A minibinder against a DUF2147 domain-containing protein

The target was a DUF2147 domain-containing protein from Bacteroidota, possibly a single domain of the full protein.

Target sequence: MKTRIFLGALLFLGLLWNIASGQTRTGDEIVGTWTMETGESKIRVYKQNGAFFGKMVWSKDMYEADGKTSRKDINNANVNLRDRFLKDLTILEHFRFDKDEWSDGRIYDIKSGKTYSCTIKLKNPDVMLVRGYIGISLLGKTVSFNRVK

Its site centered on a largely hydrophobic loop running from I134 to G140, which included I136, S137, L138 and L139. Around it lay charged residues such as E101, D104, K121 and R131.

The binder was a 73-residue helical minibinder with this starting sequence: SLEELLKEYAKAHSELYGDVGEQEQADPADLSPEQLEEDIENLEKFAEKHPEHADVANELIEILEEYKEKKEQ

Backbone model:
Amino acid sequence: MKTRIFLGALLFLGLLWNIASGQTRTGDEIVGTWTMETGESKIRVYKQNGAFFGKMVWSKDMYEADGKTSRKDINNANVNLRDRFLKDLTILEHFRFDKDEWSDGRIYDIKSGKTYSCTIKLKNPDVMLVRGYIGISLLGKTVSFNRVK
Amino acid sequence: SLEELLKEYAKAHSELYGDVGEQEQADPADLSPEQLEEDIENLEKFAEKHPEHADVANELIEILEEYKEKKEQ
């Protein structure tokens, strides 16, 4: 008689999920899709190798006039990176969760073409605050994102 | 004042690194001890790398160390 490995995997996933949700924060709650409060962009936040990243899945000026061809990263301070497409461009990189914030990360701003040191906090489960810094955390700009359900 | 020192630091940083856009100042009372320590370390590095701006950086460090001490009680 053959026991299906798929059924056993479902039981393991269910047990692990229940245990993890009740005991410790891993920072996985920022995983998902988020829309900037101003409506100017949408990002997908994901976890890879213990760190968190975000790619731009849509922005107000992402496409050429044909509505299909992605524009390029033409404002990048590094001229060698200007040929990158904006669609699926990674703009949040290498965030680490510690206690109640995601820190040590970087954010790329396609308008200025610059990358900034960055920290993320959750105001609540559906509102993410992303703060980019100018040299120190006392000087920065905070952008609010709403979770897409 | 802290506000004036941060404006001076922001001007110096922009001249050195080409920062653009409007910046907002956070309240150091809202920063975690870890964020305060990181800012102090970055100001120390900035002062070492740019001695011509060391006075503003060191004044900021003194203020942030006071906030950090208050939180460690």
């Amino acid at each position: 008689m053959k026991t299906r490995i798929f059924l056993g995997a479902l039981l393991f996933l269910g047990l692990l999920w229940n245990i993890a949700s009740g005991q410790t924060r891993t920072g996985d709650e920022i995983v998902g899709t988020w829309t900037m409060e101003t409506g100017e962009s949408k990002i997908r936040v994901y976890k890879q190798n213990g760190a968190f990243f975000g790619k731009m899945v849509w922005s107000k000026d992402m496409y050429e006039a044909d509505g299909k061809t992605s524009r390029k990263d033409i404002n990048n301070a590094n001229v060698n990176l200007r040929d990158r497409f904006l669609k699926d461009l990674t703009i949040l990189e290498h965030f680490r969760f510690d206690k109640d914030e995601w820190s040590d990360g970087r954010i790329y701003d396609i308008k200025s073409g610059k990358t900034y040191s960055c920290t993320i906090k959750l105001k609540n489960p559906d509102v993410m605050l992303v703060r980019g810094y100018i040299g120190i955390s006392l000087l920065g700009k905070t952008v609010s994102f709403n979770r897409v359900k | 004042s802290l506000e004036e020192l941060l404006k001076e630091y922001a001007k110096a940083h922009s001249e050195l690194y080409g920062d653009v856009g409007e910046q907002e100042q956070a309240d150091p009372a809202d920063l975690s001890p870890e964020q305060l320590e990181e800012d102090i370390e970055n100001l120390e590095k900035f002062a070492e790398k740019h001695p011509e701006h060391a006075d503003v950086a060191n004044e900021l460090i003194e203020i942030l160390e006071e906030y950090k001490e208050k939180k460690e009680q």

Its helices and the long loop between the first two surrounded the target's hydrophobic loop. All structures and outcomes here were computed, and no affinity was measured. Each variant was built on, and compared with, the best design so far, called the parent sequence.

For binding to the target, the replacement Y9F in helix 1 was predicted to be neutral. Both rings rested against the target's I136 and L139, which suggested that the tyrosine hydroxyl added little.

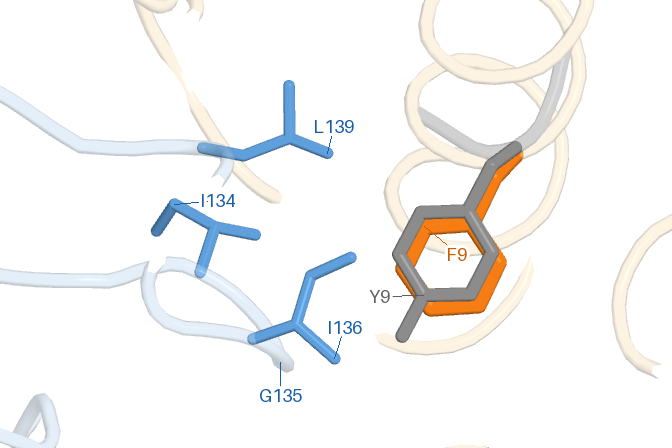
Y9F beside target I134, G135, I136 and L139, with the old side chain gray, the new one orange and target residues blue, as in every close-up. In every panel, a dashed line is a polar contact in that particular model; only those that persist from model to model count as bonds in the text.

For this binder, P28V in the long loop was modelled as binding-neutral. Valine, another compact nonpolar residue, kept proline's contact with target L138. A new hydrogen bond from binder N42 to the backbone of target G135 brought no evident benefit.

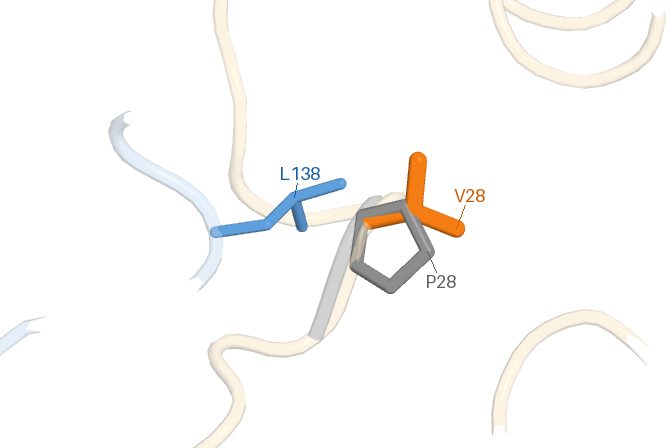
P28V with target L138.

Q23K, in the same loop, made predicted binding about the same. Lysine lay against target I134 as glutamine had, probably using the methylene groups that both side chains possess.

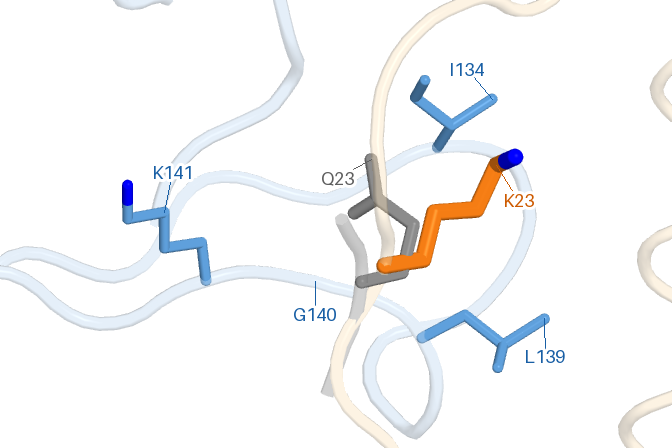
Q23K with target I134, L139, G140 and K141.

For binding to the target, D39I in helix 2 was predicted to be detrimental. The aspartate had touched target I136 and hydrogen-bonded to the S137 side chain and the backbone of S137 and L138. An isoleucine side chain cannot make those bonds, and the variant could not be placed reliably on the target. Even a hydrophobic loop has backbone groups that need polar partners.

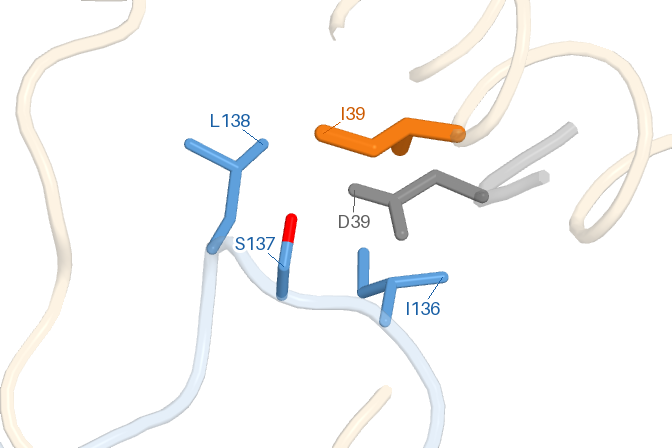
D39I with target I136, S137 and L138.

For this binder, D27I together with E38Q was computed to be binding-neutral. Loop residue D27 had only grazed target L138, while E38 in helix 2 had sat near the like charge of target D104. Neither new residue held a lasting contact. Elsewhere, binder S32 and N42 gained hydrogen bonds, but binder E34 approached the negative target E101, possibly offsetting any relief.

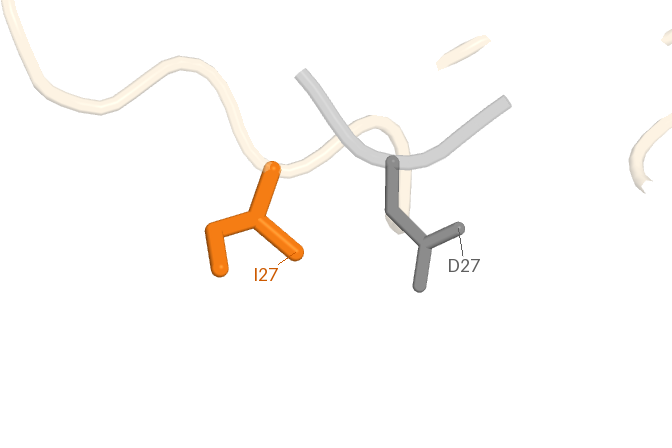
D27I, with no target residue close enough to be drawn.

D39L combined with L64K made predicted binding much weaker, and no dependable complex emerged. The pair removed the aspartate's hydrogen bonds and put a charge in helix 3 where leucine had covered target L138. Either could have hurt, although D39I had already implicated position 39.

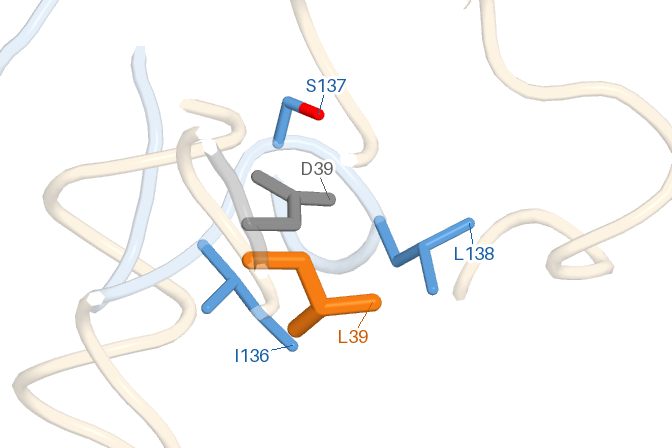
D39L, laid onto the earlier design's pose, with target I136, S137 and L138.

For binding to the target, Q25K with E38K was predicted to be strongly beneficial, and this variant became the parent sequence. Loop position 25 only brushed the target before and after. K38, however, formed a salt bridge with target D104, turning a likely repulsion into an attraction. Binder S32 also gained a hydrogen bond to target E101, and the backbone of binder D30 bonded to target K121, while binder Q23 left target I134. The salt bridge was a plausible cause, but this variant could not separate the two replacements.

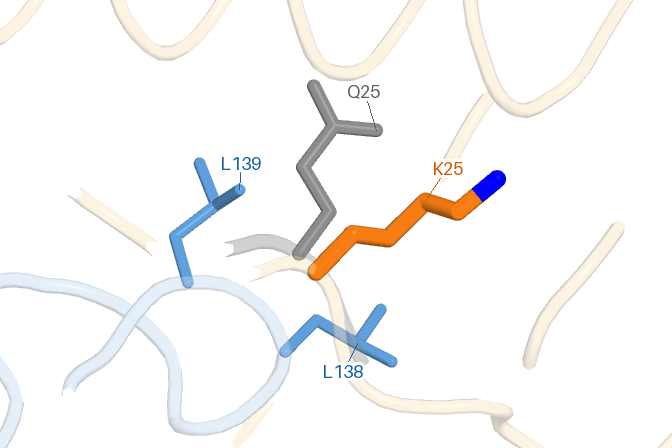
Q25K with target L138 and L139.

For this binder, Q23M was expected to hinder binding severely. Glutamine now rested on target L139, and methionine kept that contact while reaching I134 and G140 as well. The contacts did not explain the loss, but they showed that touching more of the target need not improve a prediction.

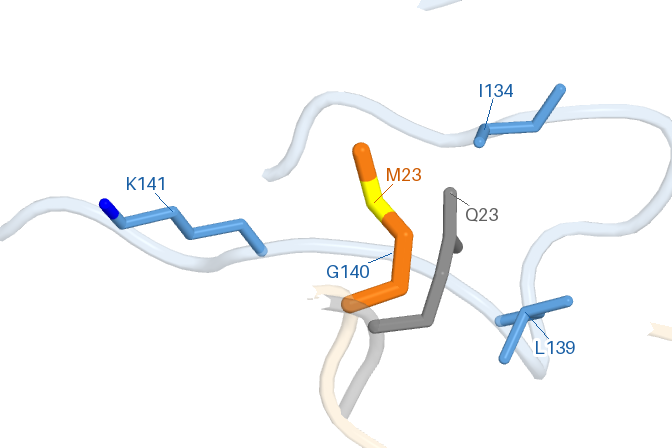
Q23M with target I134, L139, G140 and K141.

Q23H likewise made modelled binding much weaker. Histidine touched target I134 as well as L139, but hydrogen bonds from binder E24, D30 and S32 to target R131, K121 and E101 disappeared. The ring may have shifted the binder's loop. Lysine had been tolerated here in the starting design, so the sensitivity could have depended on either the side chain or the parent sequence.

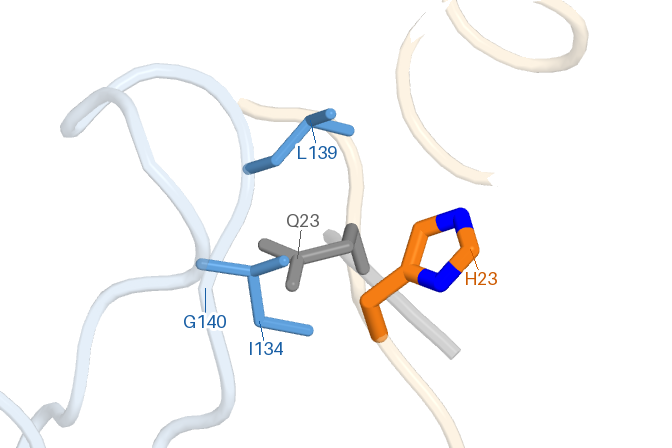
Q23H with target I134, L139 and G140.

For binding to the target, E34A in helix 2 was predicted to be beneficial, and it was carried forward. The glutamate had formed a salt bridge with target K99, but it also lay near the acidic D98 and E101. Alanine merely grazed E101, so escaping the repulsion apparently outweighed losing the bridge. Contact with target I134 also passed from binder D19 to V20.

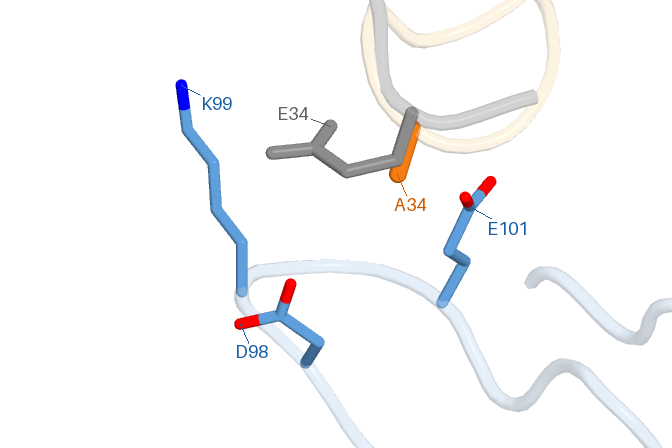
E34A with target D98, K99 and E101.

For this binder, D39R was computed to hinder binding greatly, leaving its placement on the target uncertain. Arginine is polar, but it is long and mainly donates hydrogen bonds. It probably could not stand in for a short acceptor tucked against target S137 and L138, an explanation that also fitted isoleucine and leucine.

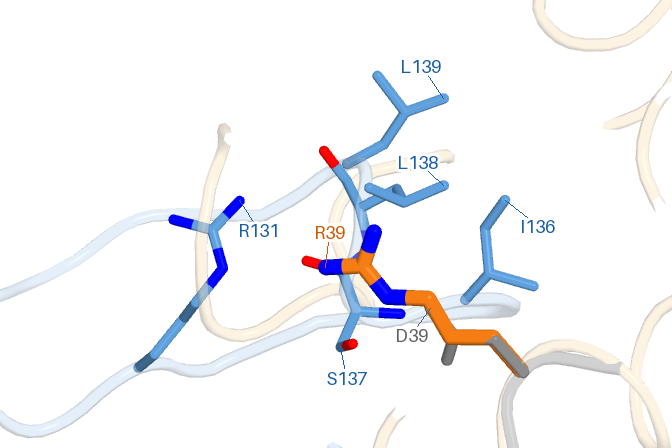
D39R, laid onto the earlier design's pose, with target R131, I136, S137, L138 and L139.

S32A, just before helix 2, made predicted binding far weaker. Removing the hydroxyl abolished the hydrogen bond to target E101, and binder Q35 also lost its bond to target T119. The small serine seemed to help position the start of the helix.

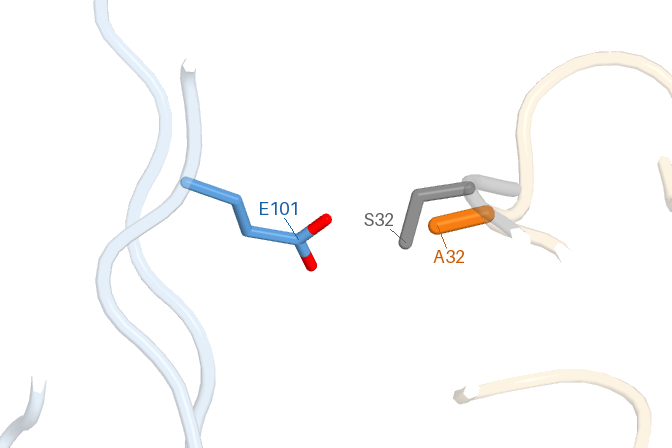
S32A with target E101.

For binding to the target, A34H was predicted to be beneficial, and it joined the parent sequence. Where alanine had scarcely reached target E101, histidine lay against target D104 and hydrogen-bonded to it. It likely suited this acidic patch by offering a donor without restoring glutamate's negative charge.

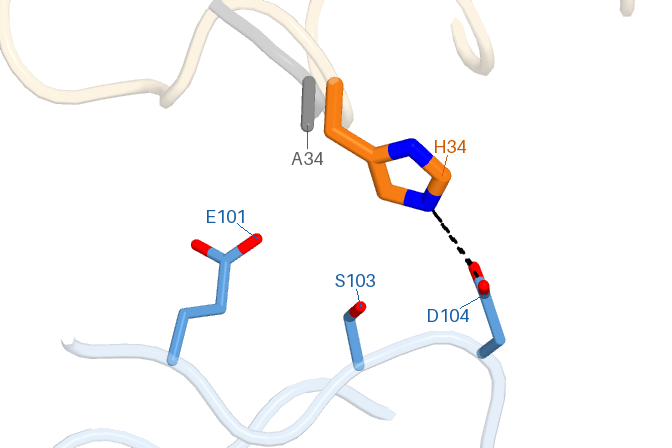
A34H with target E101, S103 and D104.

For this binder, V20Q in the long loop was modelled as binding-neutral. Glutamine preserved valine's contact with target I134. Binder D19 lost a backbone hydrogen bond to target K114, and binder E24 lost contact with target K141, both at no evident cost.

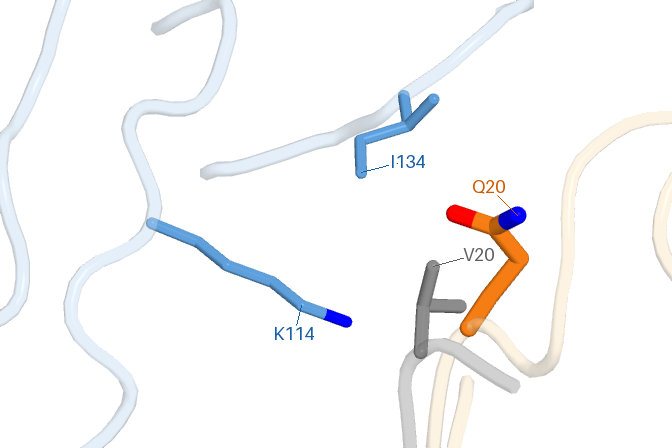
V20Q with target K114 and I134.

A26M made computed binding essentially no different. Methionine kept alanine's contact and backbone hydrogen bond with target L138 and also reached target R131, while binder E24 again left target K141. A bond between backbones needs no particular side chain, which may explain the tolerance.

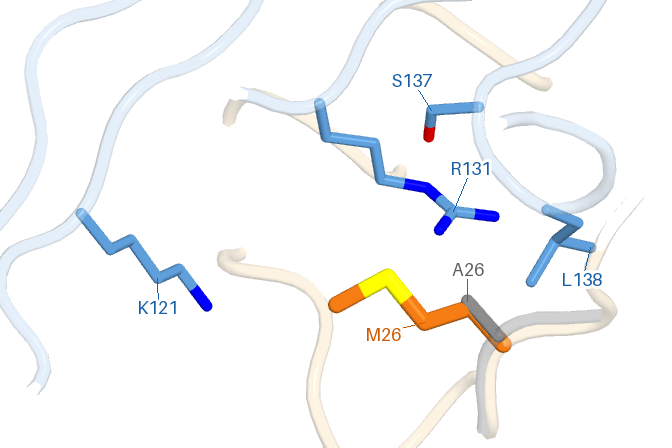
A26M with target K121, R131, S137 and L138.

For binding to the target, V20Q and A26M together were predicted to be neutral. Q20 still met target I134, and M26 still met R131 and L138, with the same loss of contact to K141. Combining them revealed no hidden gain, and neither was kept.

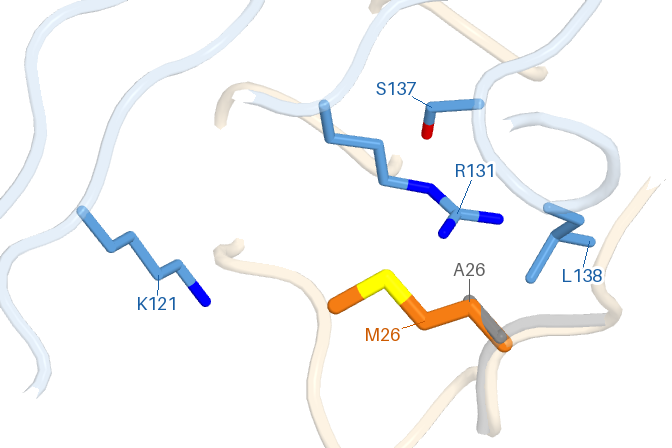
A26M in the double variant, with target K121, R131, S137 and L138.

For this binder, the reversion K25Q was expected to be binding-neutral, so the parent sequence kept its lysine. Both residues only skimmed target R131, L138 and L139. Although the background had since changed at position 34, this suggested that E38K had supplied most of the pair's earlier gain.

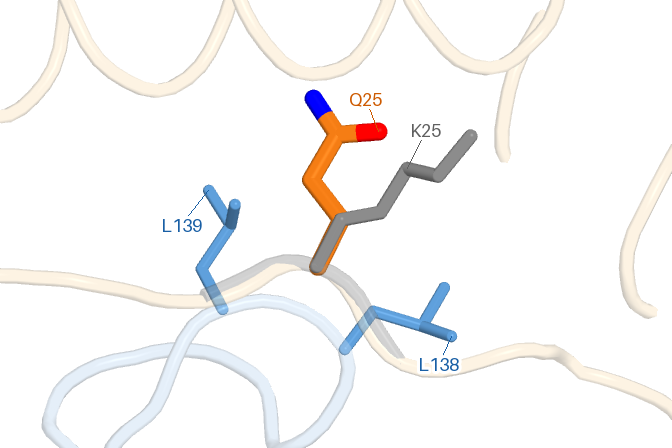
K25Q with target L138 and L139.

The best design overall carried Q25K, E34H and E38K. Its interface was confidently modelled, and its predicted binding was far better than that of the start.

Final sequence: SLEELLKEYAKAHSELYGDVGEQEKADPADLSPHQLEKDIENLEKFAEKHPEHADVANELIEILEEYKEKKEQ

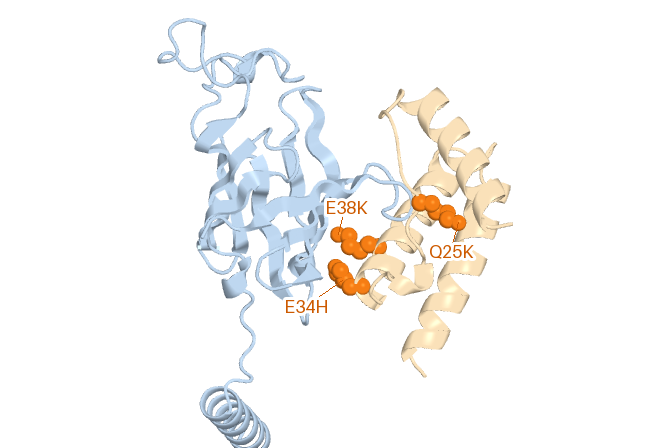
The final complex, with the target pale blue, the binder pale orange and the side chains that differ from the start shown as orange spheres.

The predictions favored a binder that covered the target's hydrophobic loop while satisfying its backbone. Binder L6, Y9, P28, L31, L43 and L64 supplied nonpolar cover for target I136, L138 and L139, though among these only positions 9 and 28 were varied alone. Binder E24 and A26 paired backbones with target G140 and L138, and E24 formed a salt bridge with target R131. At binder position 39, the short, hydrogen-bond-accepting aspartate was preferred to every alternative tried.

Facing the target's acidic patch at E101 and D104, the predictions favored donors and positive charge: serine at binder position 32, histidine at 34 and, by inference, lysine at 38. Binder positions 9, 20, 25, 26 and 28 tolerated the replacements tried, while position 23 was safest as glutamine. The predictions argued against acidic residues at 34 and probably 38, losing the hydroxyl at 32, methionine or histidine at 23, and hydrophobic or long basic side chains at 39.